The target was the ATP-dependent Clp protease adapter protein ClpS.

Target sequence: MGNNKKDSNSNYPFASPEGEAGVQLVPKLDTPKMYKVILLNDDYTPMDFVVLVLRRFFAKTEEQATEIMLDVHKKGAGVAGVFSLEIAEMKVMQVNQFAQLNQYPLKSTLEEEA

Starting binder sequence: DDDERRERRFFWRPISREQIEEFERFFRESLAKMKERGRSPEEIREFEAYFEEFIRELKEAIEAR

The two are predicted to dock like this:
Amino acid sequence: MGNNKKDSNSNYPFASPEGEAGVQLVPKLDTPKMYKVILLNDDYTPMDFVVLVLRRFFAKTEEQATEIMLDVHKKGAGVAGVFSLEIAEMKVMQVNQFAQLNQYPLKSTLEEEA
Amino acid sequence: DDDERRERRFFWRPISREQIEEFERFFRESLAKMKERGRSPEEIREFEAYFEEFIRELKEAIEAR
């Protein structure tokens, strides 16, 4: 069985009309997904900086920010807020850039909320 | 004089105009994605408000230097 089929990347260039202009999987019926913005612990970022980040970018009171900062310090991570995707992405970018500009390794990330 | 601003130990000290332009590009791209995804006008206004406040602070920090 001489199968000489090499992985040719040939999609035949037949003019199939754009038969599937809109690829559709089953459309989602639900509301937009929400995402946690999570601050990650490290050994170098000052606790006061974490509190400032939470107050400035997540509208936390000083008490709320302190509680979340302690979670980050003690548990390795803390939830700073919950937002729709694009707002959460903006918050992650703001936190990471603000930390980088202050020369701290603080990172934030997203996690889909179930 | 704003004493709260003097007491802050952390700020946008090393920010450049090029970095501000990157934030603005991020904003425009994100806004386009929100519209394509059908986000509500309220979600879009909230996103815009957050970003406008953010970018205003950055531009003020550059002018103060």
């Amino acid at each position: 069985m001489g199968n000489n089929k090499k992985d040719s990347n040939s999609n035949y260039p037949f003019a199939s009309p754009e038969g599937e202009a809109g690829v559709q999987l089953v459309p989602k019926l639900d509301t937009p997904k929400m995402y946690k913005v999570i601050l990650l612990n490290d050994d170098y970022t000052p606790m006061d900086f974490v509190v400032l980040v939470l107050r400035r970018f997540f509208a936390k009171t000083e008490e709320q920010a302190t509680e979340i900062m302690l979670d980050v310090h003690k548990k390795g991570a803390g939830v700073a807020g919950v937002f729709s995707l694009e707002i959460a992405e903006m918050k992650v970018m703001q936190v990471n850039q603000f930390a980088q500009l202050n020369q701290y390794p603080l990172k934030s990330t997203l996690e889909e909320e179930a | 004089d704003d004493d709260e601003r003097r007491e802050r130990r952390f700020f946008w000290r090393p920010i450049s105009r090029e970095q501000i332009e990157e934030f603005e590009r991020f904003f425009r791209e994100s806004l386009a994605k929100m519209k394509e995804r059908g986000r509500s006008p309220e979600e879009i206004r909230e996103f815009e408000a957050y970003f406008e406040e953010f970018i205003r602070e950055l531009k003020e920090a550059i002018e103060a230097r």

All structures and binding changes here came from a computational model, and none was measured.

Design 1, R39→Q/F47→W/F54→L, was predicted to bind far more weakly than the starting binder, the first running best. Binder R39 had formed a salt bridge with target E86, F47 had rested against target E86, I87 and M90, and F54 against target F57 and Q94. The variant could not be placed reliably, so lost charge and altered ring sizes could not be told apart as causes.

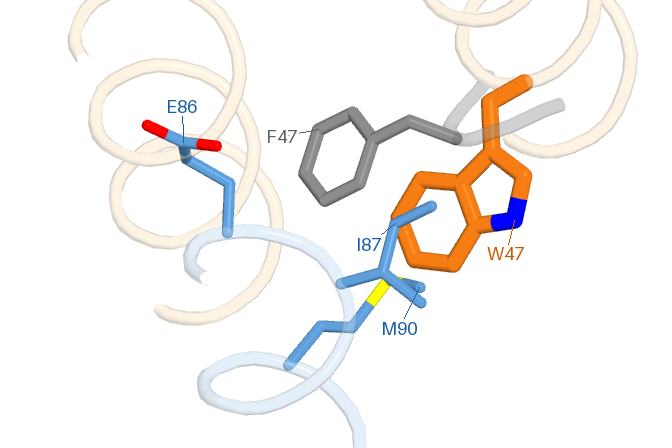
F47→W laid onto the earlier pose near target E86, I87 and M90, with the old side chain gray, the new one orange and target residues blue. The close-ups each come from a single predicted structure, whose polar contacts are dashed; the discussion ignores those that don't recur across predictions.

The short version for design 2, F10→I/R37→I/F51→L: likely far worse binding. The edits removed binder R37's salt bridge to target E86 and two aromatic rings, F10 against target F49 and N102, and F51 against target M90. No dependable complex emerged to show what the aliphatic replacements did.

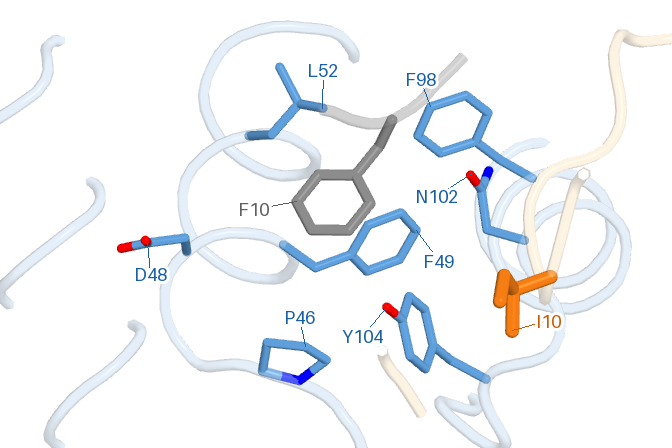
F10→I laid onto the earlier pose, with target residues including F49, L52, F98 and N102.

Design 3, F26→V/K33→Q/E57→A, was expected to bind far less tightly than the running best. Binder F26 had covered target M90 and M93, while K33 had no lasting contact and E57 only grazed target R56. The variant's placement was uncertain, and these few contacts did not explain so large a drop.

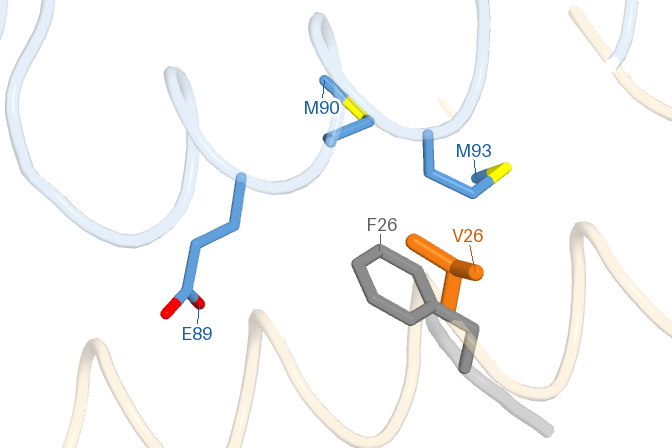
F26→V laid onto the earlier pose near target E89, M90 and M93.

In the model, design 4, E4→F/F26→N/K33→R, appeared to boost binding, and it became the running best. In the binder's first helix, E4 had made no regular contact, whereas F4 lay against target L52, R55 and R56. A ring can cover both a leucine and the nonpolar stems of arginines, which may explain the gain, though no edit was isolated. In the second helix, N26 kept target M93 but gave up M90, and R33 brushed target E89.

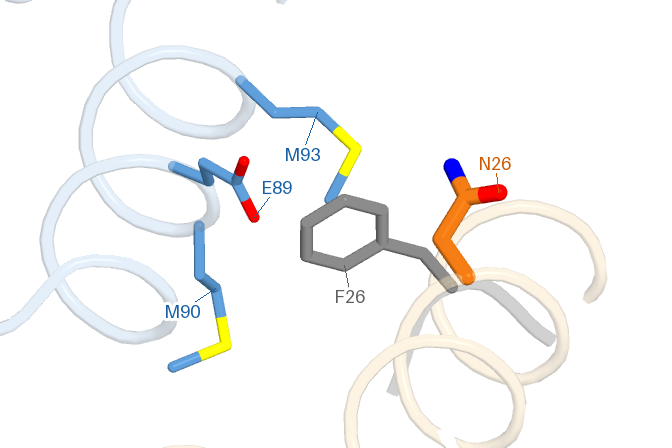
F26→N beside target E89, M90 and M93.

Design 5, R8→T/F11→Q/E22→F, was computed to reduce affinity. Binder F11 had nestled among target F49, L52, F98 and N102, with a backbone hydrogen bond to N102. Q11 held none of this, and T8 lost R8's contact with target R56. The binder moved, F22 met target M93 and Q97, and F4 came away from its patch. Losing the ring at 11 plausibly unseated the first helix.

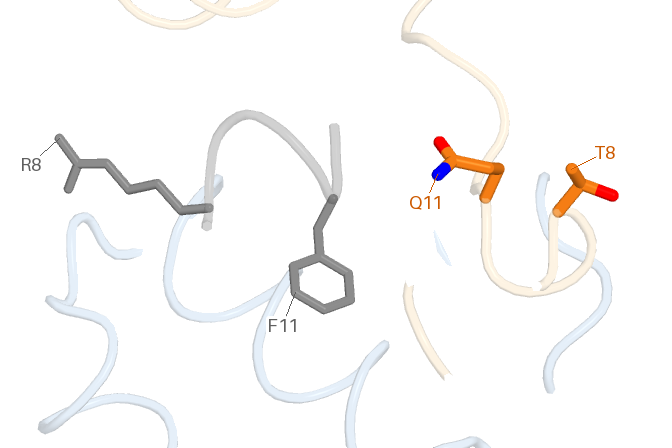
F11→Q and R8→T, with the old binder laid onto the new pose and no target residue close enough to draw.

The N26→Q/R39→K/F54→N change in design 6 badly hurt predicted binding. Binder K39 preserved the salt bridge to target E86, and N54 hydrogen-bonded to target Q94 where the ring had rested, but Q26 only skimmed target M93 and Q97. The binder shifted and F4's contacts vanished. The new hydrogen bond apparently did not offset the lost packing.

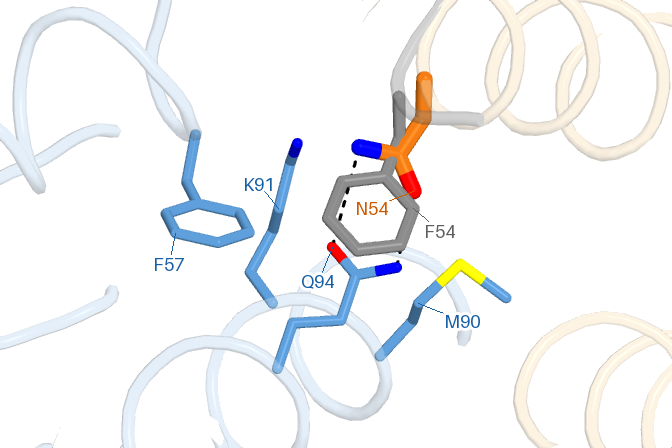
F54→N near target F57, M90, K91 and Q94, with the old binder laid onto the new pose.

Design 7, F11→K/E43→Q/Y50→F, was expected to show weaker binding than the running best. Binder K11 lost all of F11's contacts, and position 43 still just grazed target P32. In the third helix, Y50 had lain on target M90, K91 and Q94, hydrogen-bonding to the last two. Lacking the hydroxyl, F50 sat against target F83, I87 and K91 in a shifted complex, with F4 detached. Either aromatic edit could have been responsible.

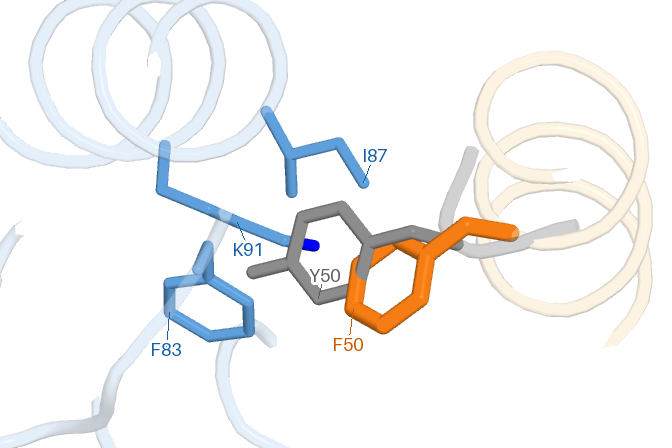
Y50→F near target F83, I87 and K91, with the old binder laid onto the new pose.

For design 8, E7→L/R8→T/Q19→E, the short version was likely far better binding, and it became the running best. Binder L7 settled against target L52, which E7 had hardly reached. T8 kept contact with target R56 without setting two positive charges side by side, and E19 turned a glancing contact into a hydrogen bond with target Q97. All three looked chemically suitable, but none could be credited alone. R8→T had also appeared in design 5, so its value probably depended on its companions.

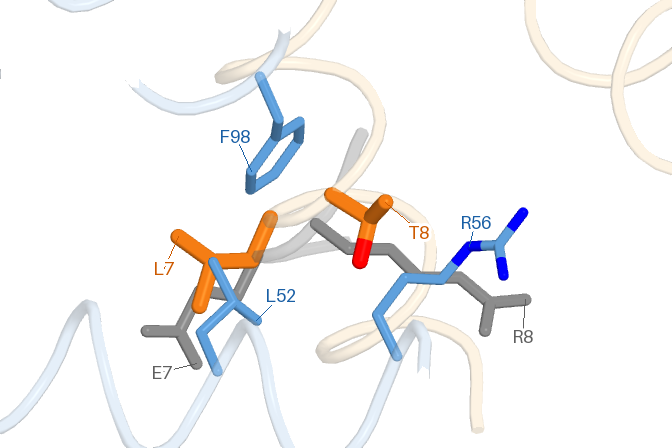
R8→T and E7→L beside target L52, R56 and F98.

Design 9, E22→F/E43→R/L58→I, was modelled as binding far less tightly than the running best. Binder F22 reached target Q97, R43 met target P32 and added a salt bridge to E86, and position 58 stayed out of contact. However, the binder moved, separating F4 from target L52 and R55, and T8 from R56. The new contacts seemed to come at the first helix's expense.

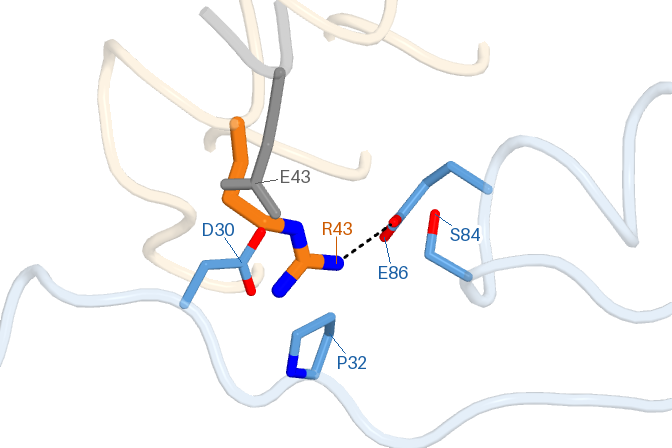
E43→R among target D30, P32, S84 and E86.

By the computation, design 10, F23→S/Y50→Q/F54→E, appeared to compromise binding severely. Binder F23 had covered target M93, Q94 and Q97, and Y50 and F54 had also converged on Q94. No trustworthy placement was found, presumably because three polar replacements stripped too much nonpolar surface from the middle of the interface.

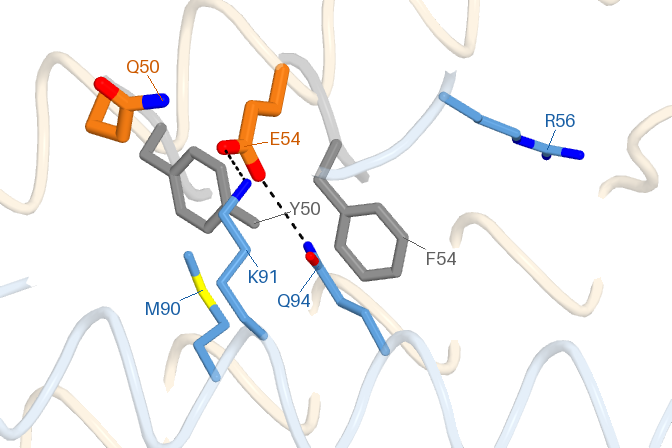
Y50→Q and F54→E with target R56, M90, K91 and Q94.

Design 11, R33→K/R39→H/E57→W, was predicted to lower affinity sharply. Binder R33 had only brushed target E89, but R39 and E57 had formed salt bridges with target E86 and R56, respectively. The complex was too uncertain to read. Mostly neutral histidine and uncharged tryptophan would be poor substitutes in those pairs.

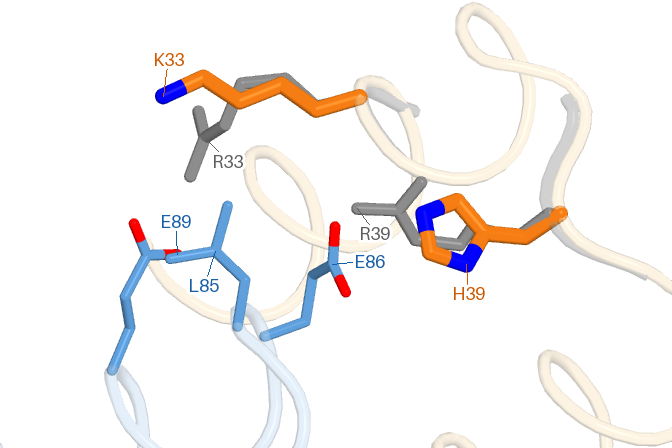
R39→H and R33→K laid onto the earlier pose near target L85, E86 and E89.

The F4→Q/Y50→R/E57→P change in design 12 greatly hurt modelled binding. Binder Q4 lost the ring's contacts, R50 only skimmed target I87 and M90, and P57 gave up the bridge to target R56. As the binder shifted, L7 and T8 lost their partners too. Proline may also have disrupted the third helix.

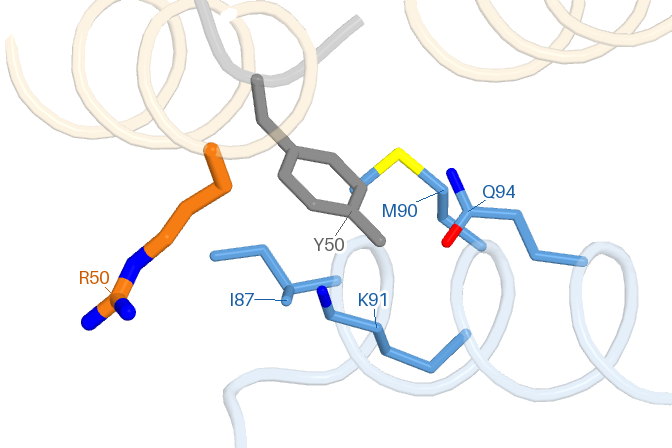
Y50→R near target I87, M90, K91 and Q94.

Design 13, E19→Q/R37→F/F47→S, was expected to show far weaker binding than the running best. The edits altered the binder's hydrogen-bond partner for target Q97, removed a salt bridge to target E86 and took away the ring covering target E86, I87 and M90. The model found no convincing arrangement, perhaps because two supports around E86 went at once.

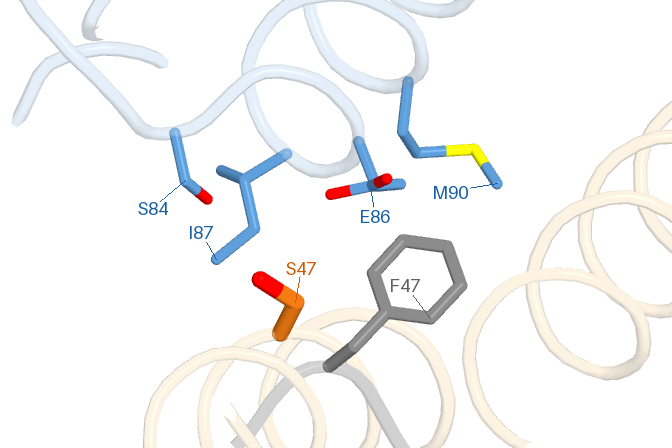
F47→S laid onto the earlier pose near target S84, E86, I87 and M90.

In short, design 14, S30→G/E36→A/Y50→Q, likely bound far worse. Binder S30 and E36 had made no lasting contacts. The variant docked differently, with G30 grazing target M90 and Q50 just reaching target K91. Losing the tyrosine's packing and hydrogen bond was a plausible cause, although glycine could also have loosened the second helix.

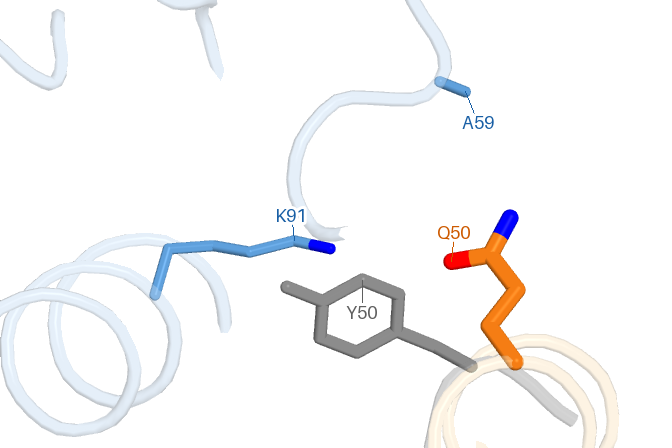
Y50→Q near target A59 and K91, with the old binder laid onto the new pose.

Design 15, F11→S/R39→E/F47→M, was computed to hold the target far less tightly than the running best. It gave no reliable complex. Serine was probably too small for binder F11's hydrophobic site, E39 would face a like charge in target E86, and M47 lacked the ring that had covered target I87 and M90.

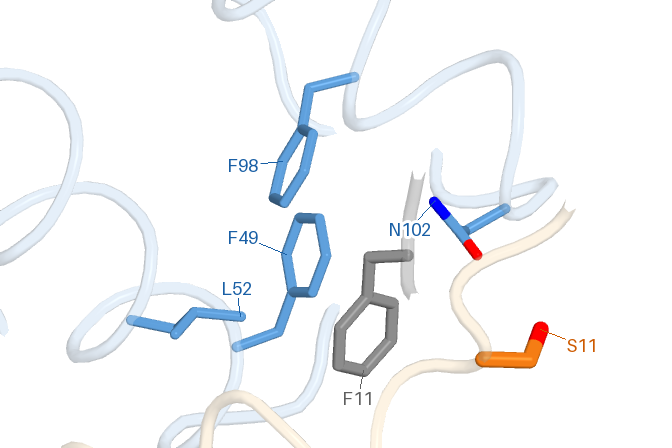
F11→S laid onto the earlier pose among target F49, L52, F98 and N102.

In the model, design 16, F4→Y/N26→P/G38→L, appeared to compromise binding heavily. Binder F4 had lain on target L52, R55 and R56, N26 had touched target M93, and loop residue G38 had no regular partner. With no credible placement, the hydroxyl at 4 could not be judged. A mid-helix proline or the loss of a flexible loop glycine may have strained the fold.

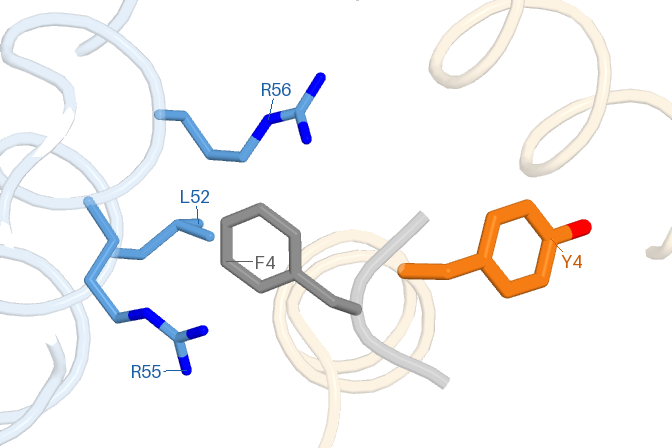
F4→Y beside target L52, R55 and R56.

Design 17, I15→A/F27→W/E57→Q, was predicted to be strongly affinity-reducing. Binder W27 made fuller contact with target M90, but loop residue A15 lost target L101 and Q57 lost the salt bridge to target R56. The binder slid, R13 gained hydrogen bonds to target R56 and N102, and F4 detached. I15 and E57 may have helped keep the binder in register.

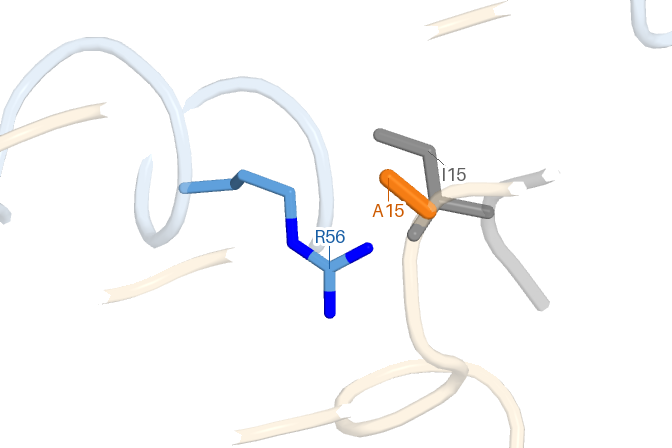
I15→A near target R56, with the old binder laid onto the new pose.

The F23→S/F27→I/E57→D change in design 18 hurt predicted binding by a wide margin. The binder adopted another orientation, with S23 hydrogen-bonded to target Q97, I27 against target M90 and M93, and D57 still paired with target R56. These contacts apparently could not replace F23's broad coverage.

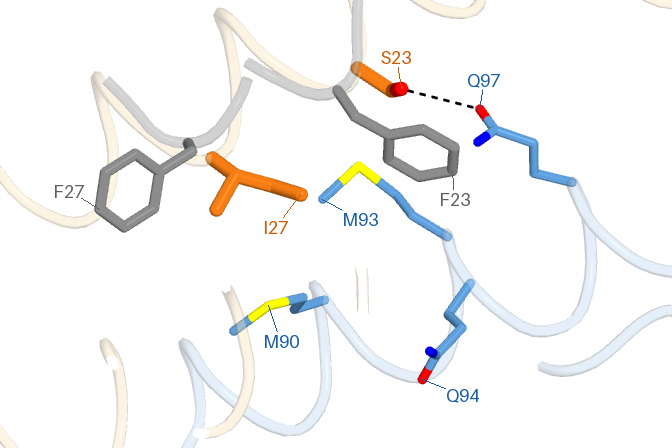
F23→S and F27→I with target M90, M93, Q94 and Q97.

Design 19, F4→E/E19→W/F27→W, was expected to show much weaker binding than the running best. Binder E4 traded the ring's packing for a salt bridge to target R55. W19 lay against target Q97 and L101 in place of the hydrogen bond, and W27 met target M90. The binder shifted, and T8, W12 and F23 each lost a contact, possibly in accommodating the two tryptophans.

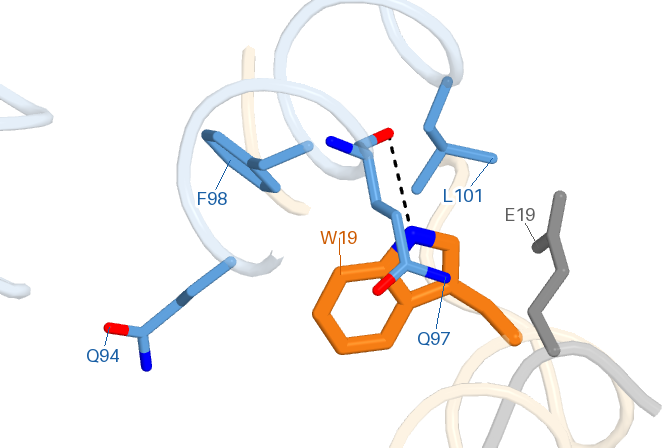
E19→W near target Q94, Q97, F98 and L101, with the old binder laid onto the new pose.

The overall best was design 8, carrying E4→F/E7→L/R8→T/Q19→E/F26→N/K33→R. Its interface was modelled with confidence, and its predicted binding was far better than the starting binder's.

Final binder sequence: DDDFRRLTRFFWRPISREEIEEFERNFRESLARMKERGRSPEEIREFEAYFEEFIRELKEAIEAR

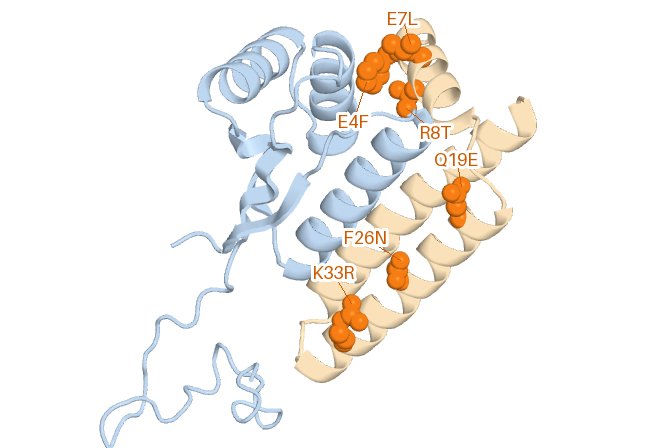
The final complex, with the target pale blue, the binder pale orange and side chains that differ from the start as orange spheres.

The predictions favored nonpolar cover along the target's helices, with polar pairs at the edges, though grouped edits left each position's share uncertain. Around target L52, that meant aromatic rings at binder positions 4 and 11, leucine at 7 and a small, uncharged residue at 8 facing target R56. Binder W12, P14 and I15 covered target L101. Along the target stretch from I87 to Q97, the model preferred phenylalanines at binder 23, 47, 51 and 54, and tyrosine at 50 for both packing and a hydrogen bond to target Q94. The favored polar partners were binder R37 and R39 for target E86, E19 for target Q97, and E57 for target R56.

The predictions argued against shrinking those rings or replacing them with polar side chains, removing the salt bridges, and putting proline in the helices. Binder F26, by contrast, could be given up. New contacts did not pay off when they came with a shift that pulled the binder's first helix away from target L52, R55 and R56.